The target was a DUF2188 domain-containing protein from Alphaproteobacteria, possibly a single domain of it. Its site consisted of an exposed strand, a neighbouring helix, a tryptophan-bearing loop and a further stretch of strand near the C-terminus.

Target sequence: MPRYSVIITRDVTESTIVQVEADTPEQAETAAFEKMHESSDTEWDLDEGSWNKGDSYVTGVDELP

Starting minibinder, 81 residues: SLIIVQIFRQRRPFSPSFRDEFLRVARERLERYLREFVEEARRIARELGARDAYVRGRIEVDDERLERTIFLMFSFEEDDD

Co-folded model of the target and the binder:
């Protein structure tokens, strides 16, 4: 009888705030994104509002050897 | 100008066999999130006294960690003072 590995996922939203000097919001978004990726010390907080709601759902099914 | 960017992320694992389908679904979810949360961003901007809010979304894939991340970015331009 085949065996399967199943990934079940629930949405969890995290947030952080980055401040940048920029001429436009689009440039600011790019700079903030770079800063966030370059920093190993970005601190993420669990977001309690916004879009932090979701049912569990399957996101992977693999047959085991 | 000093601009405040609030970045939201949802990281989810995926199996390699589901990679392409999962990314297609993730793009559909991002489009829904952008539609659903534009009014939330505007509400937050008004509460902070900001002139306006800008919303952007991105999807990133890390094939080494087998993770997909949906980002939603809210940018708020501070009022001068």
């Amino acid at each position: 009888m085949p065996r399967y590995s199943v990934i079940i996922t629930r949405d969890v939203t995290e947030s952080t705030i980055v401040q940048v000097e920029a001429d436009t919001p689009e440039q600011a978004e790019t700079a903030a994104f770079e800063k966030m990726h370059e920093s190993s010390d970005t601190e993420w907080d669990l977001d309690e509002g916004s879009w932090n709601k979701g049912d569990s759902y399957v996101t992977g099914v693999d047959e085991l050897p | 100008s000093l601009i405040i960017v609030q970045i939201f992320r949802q990281r989810r694992p995926f199996s390699p066999s589901f990679r392409d389908e999962f990314l297609r679904v993730a793009r559909e979810r991002l489009e829904r999130y952008l539609r659903e949360f534009v009014e939330e961003a505007r509400r937050i901007a008004r509460e902070l006294g900001a002139r306006d809010a800008y919303v952007r979304g991105r999807i990133e894939v890390d094939d080494e960690r087998l993770e997909r991340t949906i980002f939603l970015m809210f940018s708020f331009e501070e009022d001068d003072d």

All structures and binding outcomes here were predicted by computer, and none was measured.

In the starting design, the binder's first strand paired backbone to backbone with target Glu14 through Ala22. Its second and third strands covered the target helix around Glu29 and Phe33, while its own helix lay across target Trp51 and the stretch from Tyr57 to Val61. Each mutant was built on and compared with the incumbent, the best design up to that point.

Grafting L2H/R9H onto the starting design loosened its predicted grip on the target. Binder Leu2 had rested against target Glu21, and binder Arg9 had formed a salt bridge with target Glu14 while lying against Trp44. Histidine is shorter than arginine and mostly neutral, so it may have failed to keep that bridge, but the mutant could not be placed reliably on the target.

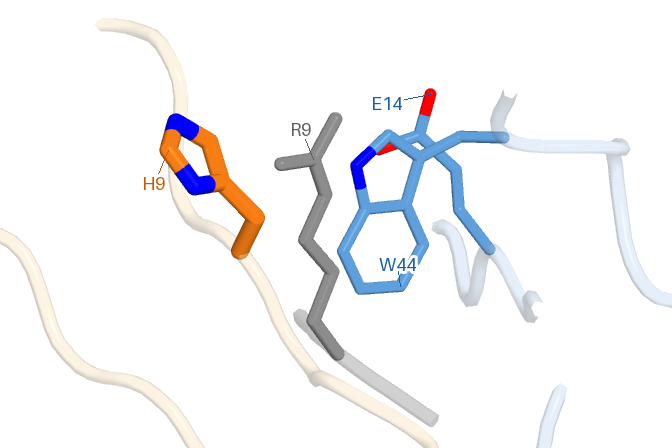
R9H near target Glu14 and Trp44, with the mutant laid onto the earlier design's pose, the old side chain in gray, the new one in orange and target residues in blue. Here and below, any dashes link polar atoms that lie close in one sampled model; the text follows the consensus of the predictions, so the two can differ.

With R9N/F14L, the predicted result was a loss of binding. Binder Phe14, in a loop, had only grazed target Ile7 and Thr59. Asparagine at binder position 9 lacked the charge and reach for a salt bridge with target Glu14, making it the likelier cause, although no dependable structure was available to check.

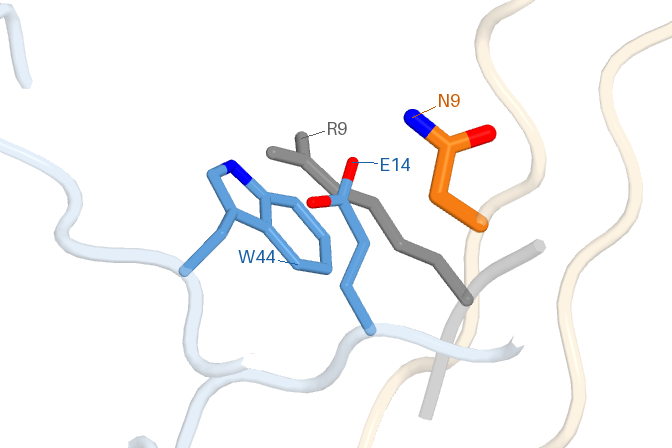
R9N beside target Glu14 and Trp44.

S1F/Q10W destabilized the modelled complex. Binder Ser1 had held target Glu21 and Ala22 through its backbone, and binder Gln10 had hydrogen-bonded to target Thr13 while touching Trp51. Tryptophan may have been too bulky for that partly polar position on the first strand, but the mutant's binding mode remained uncertain.

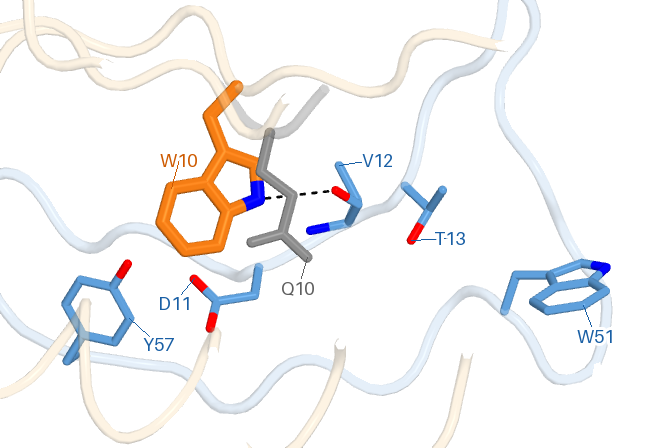
Q10W among target Asp11, Val12, Thr13, Trp51 and Tyr57.

The R9K/R29I mutant was expected to bind more weakly than the incumbent, still the starting design. On the binder helix, Arg29 had made a salt bridge to target Asp11 and a hydrogen bond to Tyr57, neither possible for an isoleucine side chain. Lysine kept the charge at binder position 9 but lacked arginine's flat guanidinium group. Either replacement could have been responsible, and no trustworthy pose emerged.

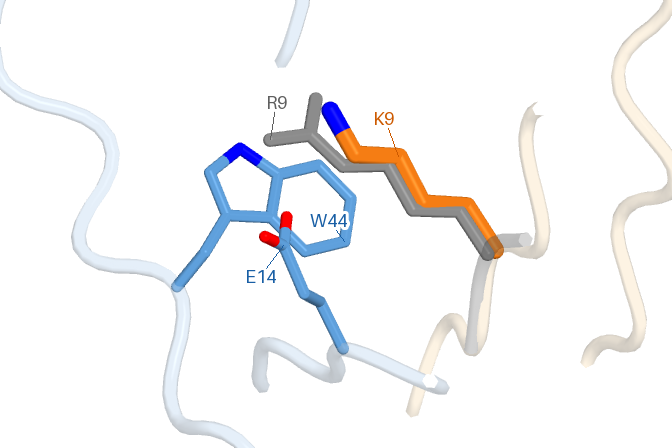
R9K beside target Glu14 and Trp44.

For I3F/S75I, the prediction was greatly improved binding, and this mutant became the incumbent. Binder Phe3 kept the backbone bond to target Val20 and the contacts with Ala22 and Ala28, and also reached Thr24 and Pro25. On the binder's third strand, Ile75 settled against target Glu29, which serine had only brushed. The larger nonpolar side chains probably covered the start of the target helix more fully, though their contributions could not be separated.

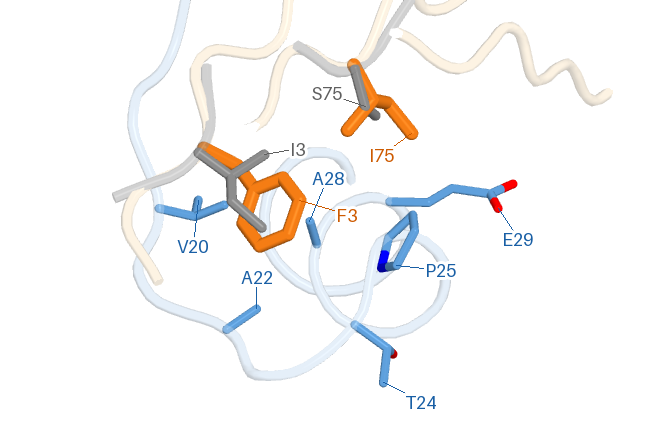
I3F/S75I with target Val20, Ala22, Thr24, Pro25, Ala28 and Glu29.

P13V/F14W gave about the same predicted affinity and was not carried forward. Binder Val13 kept the backbone hydrogen bond to target Thr59 but lost proline's contacts with target Ile7 and Thr9, while binder Trp14 came to lean on Thr59. The gain and losses may have cancelled.

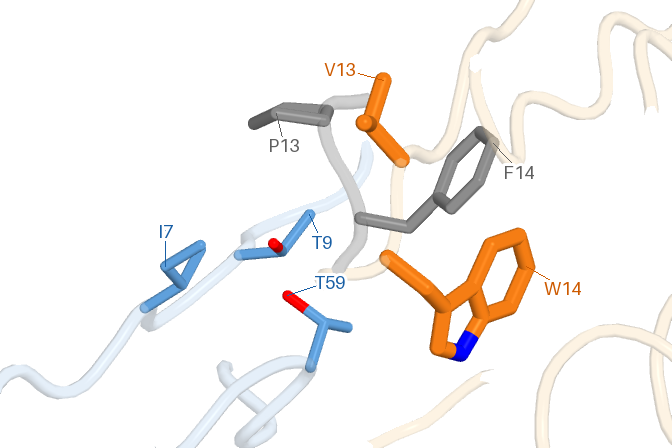
P13V/F14W with target Ile7, Thr9 and Thr59.

Grafting F18S/R58S onto the incumbent sharply loosened its computed grip. Phe18, on the binder helix, had spread across target Val58 through Val61, whereas serine scarcely reached that strand. On the binder's second strand, Ser58 gave up arginine's salt bridge to target Glu29 and its contact with Phe33. Stripping two separate patches at once plausibly explained the size of the loss.

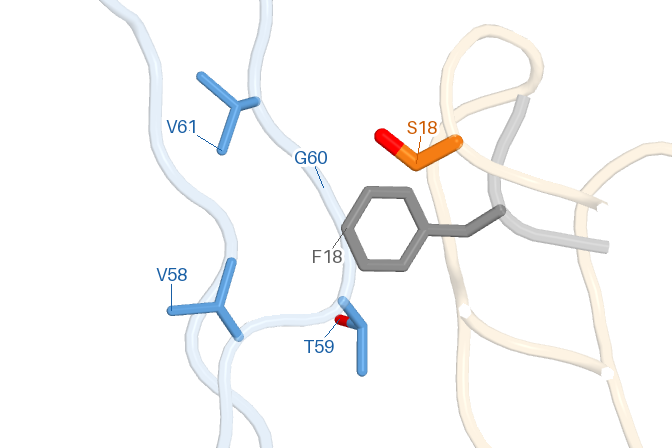
F18S over target Val58, Thr59, Gly60 and Val61.

When the binder took on V5F/R29S, the result was a predicted loss of binding. Binder Val5 had touched target Ala32, and phenylalanine added Val18, Val20, Ala28 and Glu29, but nearby binder Gln6 and Ile7 lost contacts, suggesting crowding along the paired strand. Binder Ser29 also surrendered arginine's bonds to target Asp11 and Tyr57, an equally plausible cause.

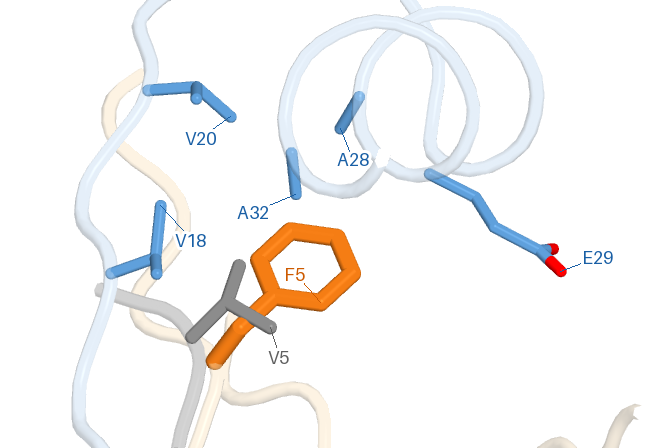
V5F among target Val18, Val20, Ala28, Glu29 and Ala32.

The computed outcome of S17N/R56E was a less stable complex. Ser17, on the binder helix, had been marginal to the interface, and asparagine made no lasting contact. Arg56, on the binder's second strand, had formed a salt bridge with target Glu26. Glutamate removed it and put a negative charge beside target Glu29, so repulsion from this acidic patch probably contributed.

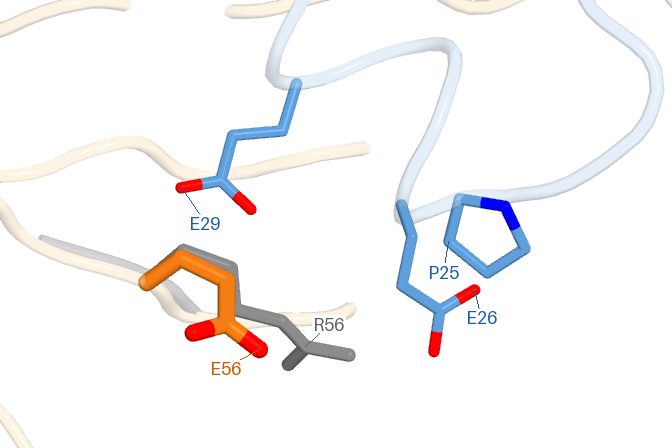
R56E near target Pro25, Glu26 and Glu29.

The R12T/F37K mutant was expected to bind more tightly, and it became the incumbent. On the binder's first strand, Thr12 exchanged arginine's salt bridge with target Asp11 for a hydrogen bond, let go of target Arg10 and Tyr57, and picked up Thr59. Nearby, binder Ser15 gained a hydrogen bond to the backbone of target Val61. On the binder helix, Lys37 lay against target Trp51 as phenylalanine had. The smaller threonine may have let the adjoining loop settle, but neither replacement was tested alone.

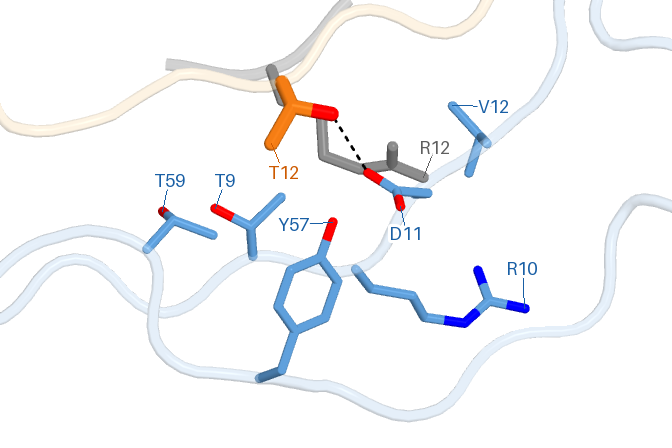
R12T with target Thr9, Arg10, Asp11, Val12, Tyr57 and Thr59.

For I7Y/R9L, predicted binding was greatly weakened. Binder Ile7 had sat among target Ala32, Met36 and Trp44. Tyrosine touched more of the target and hydrogen-bonded to the backbone of its Phe33, yet binder Arg58 and Glu60 lost their polar links to the same helix, perhaps because the ring disturbed the fit. Binder Leu9 still touched target Glu14 and Trp44 but could not form the salt bridge.

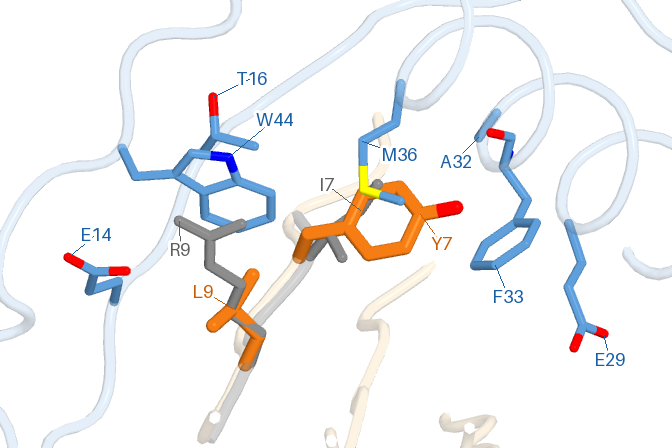
I7Y/R9L with target Glu14, Thr16, Ala32, Phe33, Met36 and Trp44.

F22V/R68V brought a gain in predicted affinity and was carried forward. On the binder helix, Val22 kept phenylalanine's contact with target Thr59 but released Tyr57, which regained a hydrogen bond from binder Arg29. On the binder's third strand, Arg68 had only skimmed target Asp11 and Tyr57, and valine made no stable contact. Binder Thr12 lost its hydrogen bond to Asp11. Reduced crowding around target Tyr57 was one possible explanation for the gain.

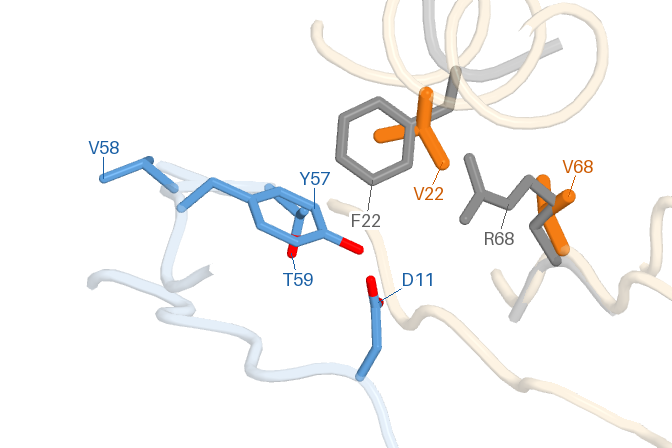
F22V/R68V with target Asp11, Tyr57, Val58 and Thr59.

Adding I4V/F14H to the new incumbent loosened its modelled grip. Both binder positions had been peripheral, and both gained contact, Val4 with target Gln19 and His14 with target Thr59. Elsewhere, binder Glu60 lost its hydrogen bond to target His37, and binder Leu72 left target Trp51. The local contacts did not explain the result.

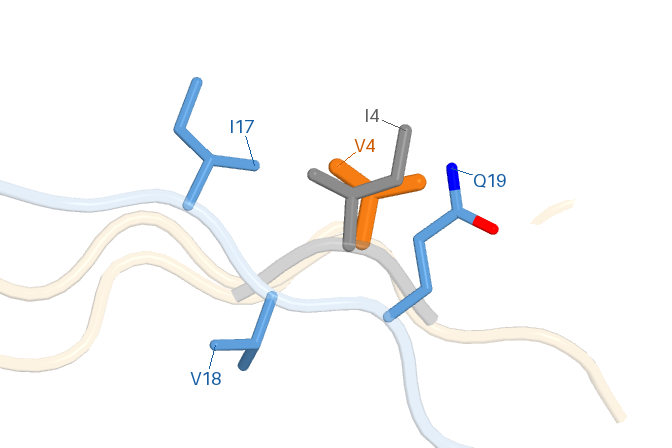
I4V beside target Ile17, Val18 and Gln19.

With F71N/L72F, the predicted result was a large loss of binding. On the binder's third strand, Phe71 had covered target Phe33 and Met36. Asparagine kept Phe33 and hydrogen-bonded to target Glu29, but lost Met36. Binder Phe72, despite its size, did not retain leucine's contact with target Trp51. The new polar bond apparently could not repay the lost hydrophobic packing.

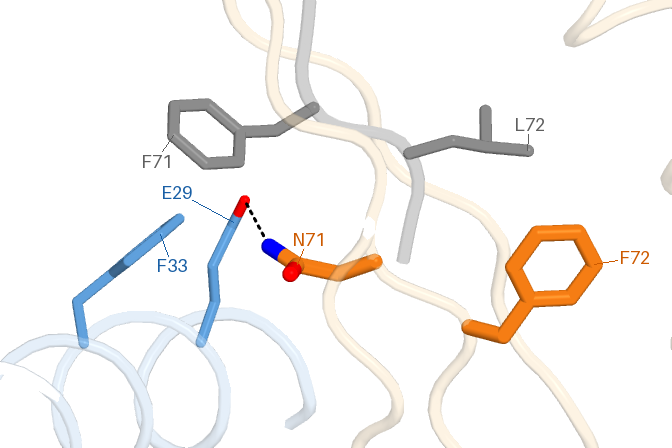
F71N/L72F near target Glu29 and Phe33, with the old binder laid onto the new pose.

V5M/Y33F strongly destabilized the computed complex. Binder Met5 extended to target Val20 and Ala28, but, just as with phenylalanine there, binder Gln6 came away from target Ile17 and binder Ile7 from target Ala32. This again suggested limited room. On the binder helix, Phe33 stayed against target Trp51 but, lacking the hydroxyl, lost the hydrogen bond to target Asn52.

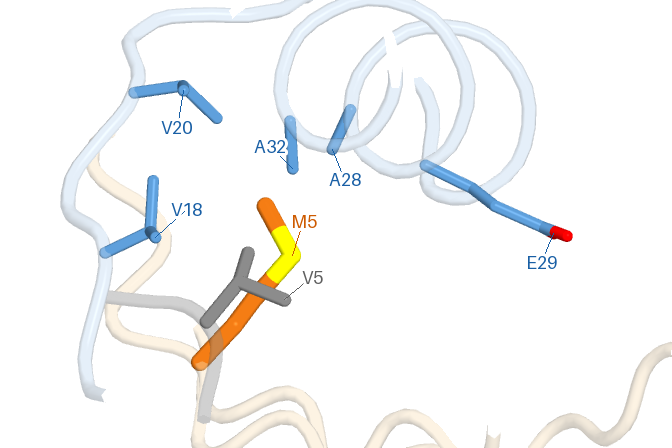
V5M among target Val18, Val20, Ala28, Glu29 and Ala32.

The F18V/R65E mutant was expected to bind far more weakly than the incumbent. Binder Val18 reached only Thr59 of the target stretch that the ring had covered. Binder position 65, in a loop, stayed clear of the target with either side chain. Losing the ring was the likelier cause, consistent with the earlier serine replacement, although added negative charge might also have disfavored this acidic target.

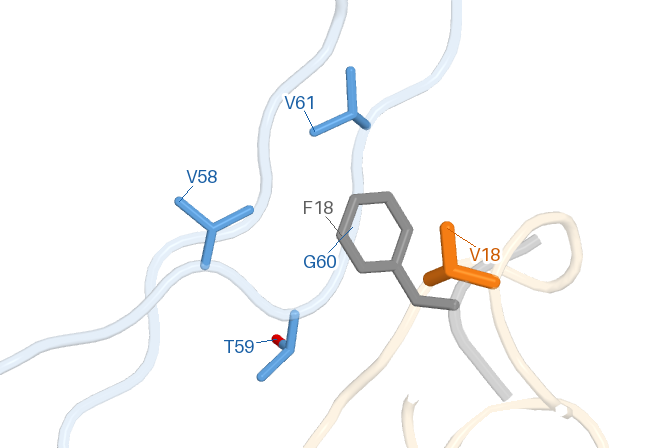
F18V over target Val58, Thr59, Gly60 and Val61.

S1W/I7D gave a large drop in predicted affinity. Binder Trp1 kept the backbone pairing with target Ala22 and added contact with Asp23. Binder Asp7 remained paired with target Thr16 but lost Ala32, Met36 and Trp44. A short, charged side chain was probably a poor match for that hydrophobic pocket.

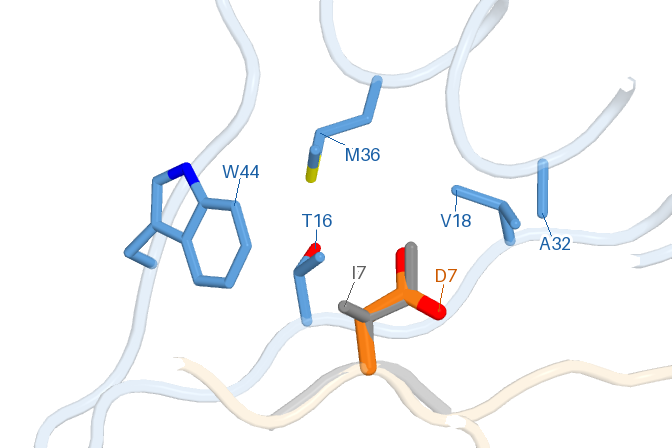
I7D with target Thr16, Val18, Ala32, Met36 and Trp44.

The best design overall carried I3F/R12T/F22V/F37K/R68V/S75I. It was predicted to bind far better than the start, with a confidently modelled interface.

Final sequence: SLFIVQIFRQRTPFSPSFRDEVLRVARERLERYLREKVEEARRIARELGARDAYVRGRIEVDDERLEVTIFLMFIFEEDDD

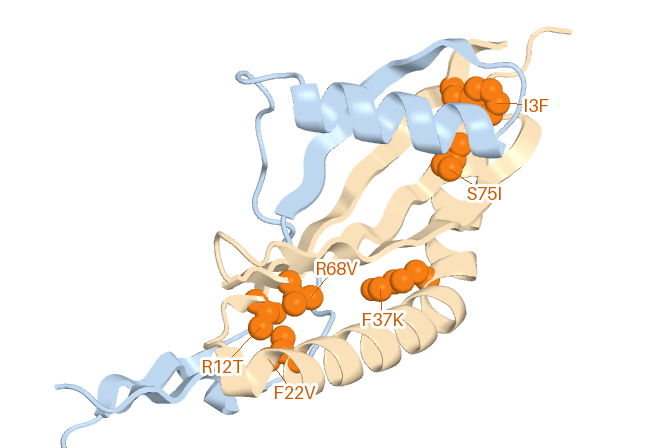
The whole final complex, with the target in pale blue, the binder in pale orange and side chains that differ from the start as orange spheres.

Because replacements came in pairs, the preferences at single positions remained inferences. The predictions favored a binder strand paired along target Glu14 to Ala22, with an aromatic ring at position 3, a compact valine at 5, an aliphatic isoleucine at 7 and arginine at 9. Around it they favored hydrophobic cover: binder Phe18 across target Val58 to Val61, binder Phe71 and Ile75 on the target helix, and binder Leu72 against target Trp51. The preferred polar groups were binder Arg29, Arg56 and Arg58 facing target carboxylates, and binder Tyr33 bonding to target Asn52. Smaller side chains suited binder positions 12, 22 and 68, and lysine served at 37. The predictions argued against extra bulk at binder positions 5, 7 and 10, charge in the pocket at 7, loss of the rings at 18 and 71, and removing or reversing the positive charges at 9, 29, 56 and 58.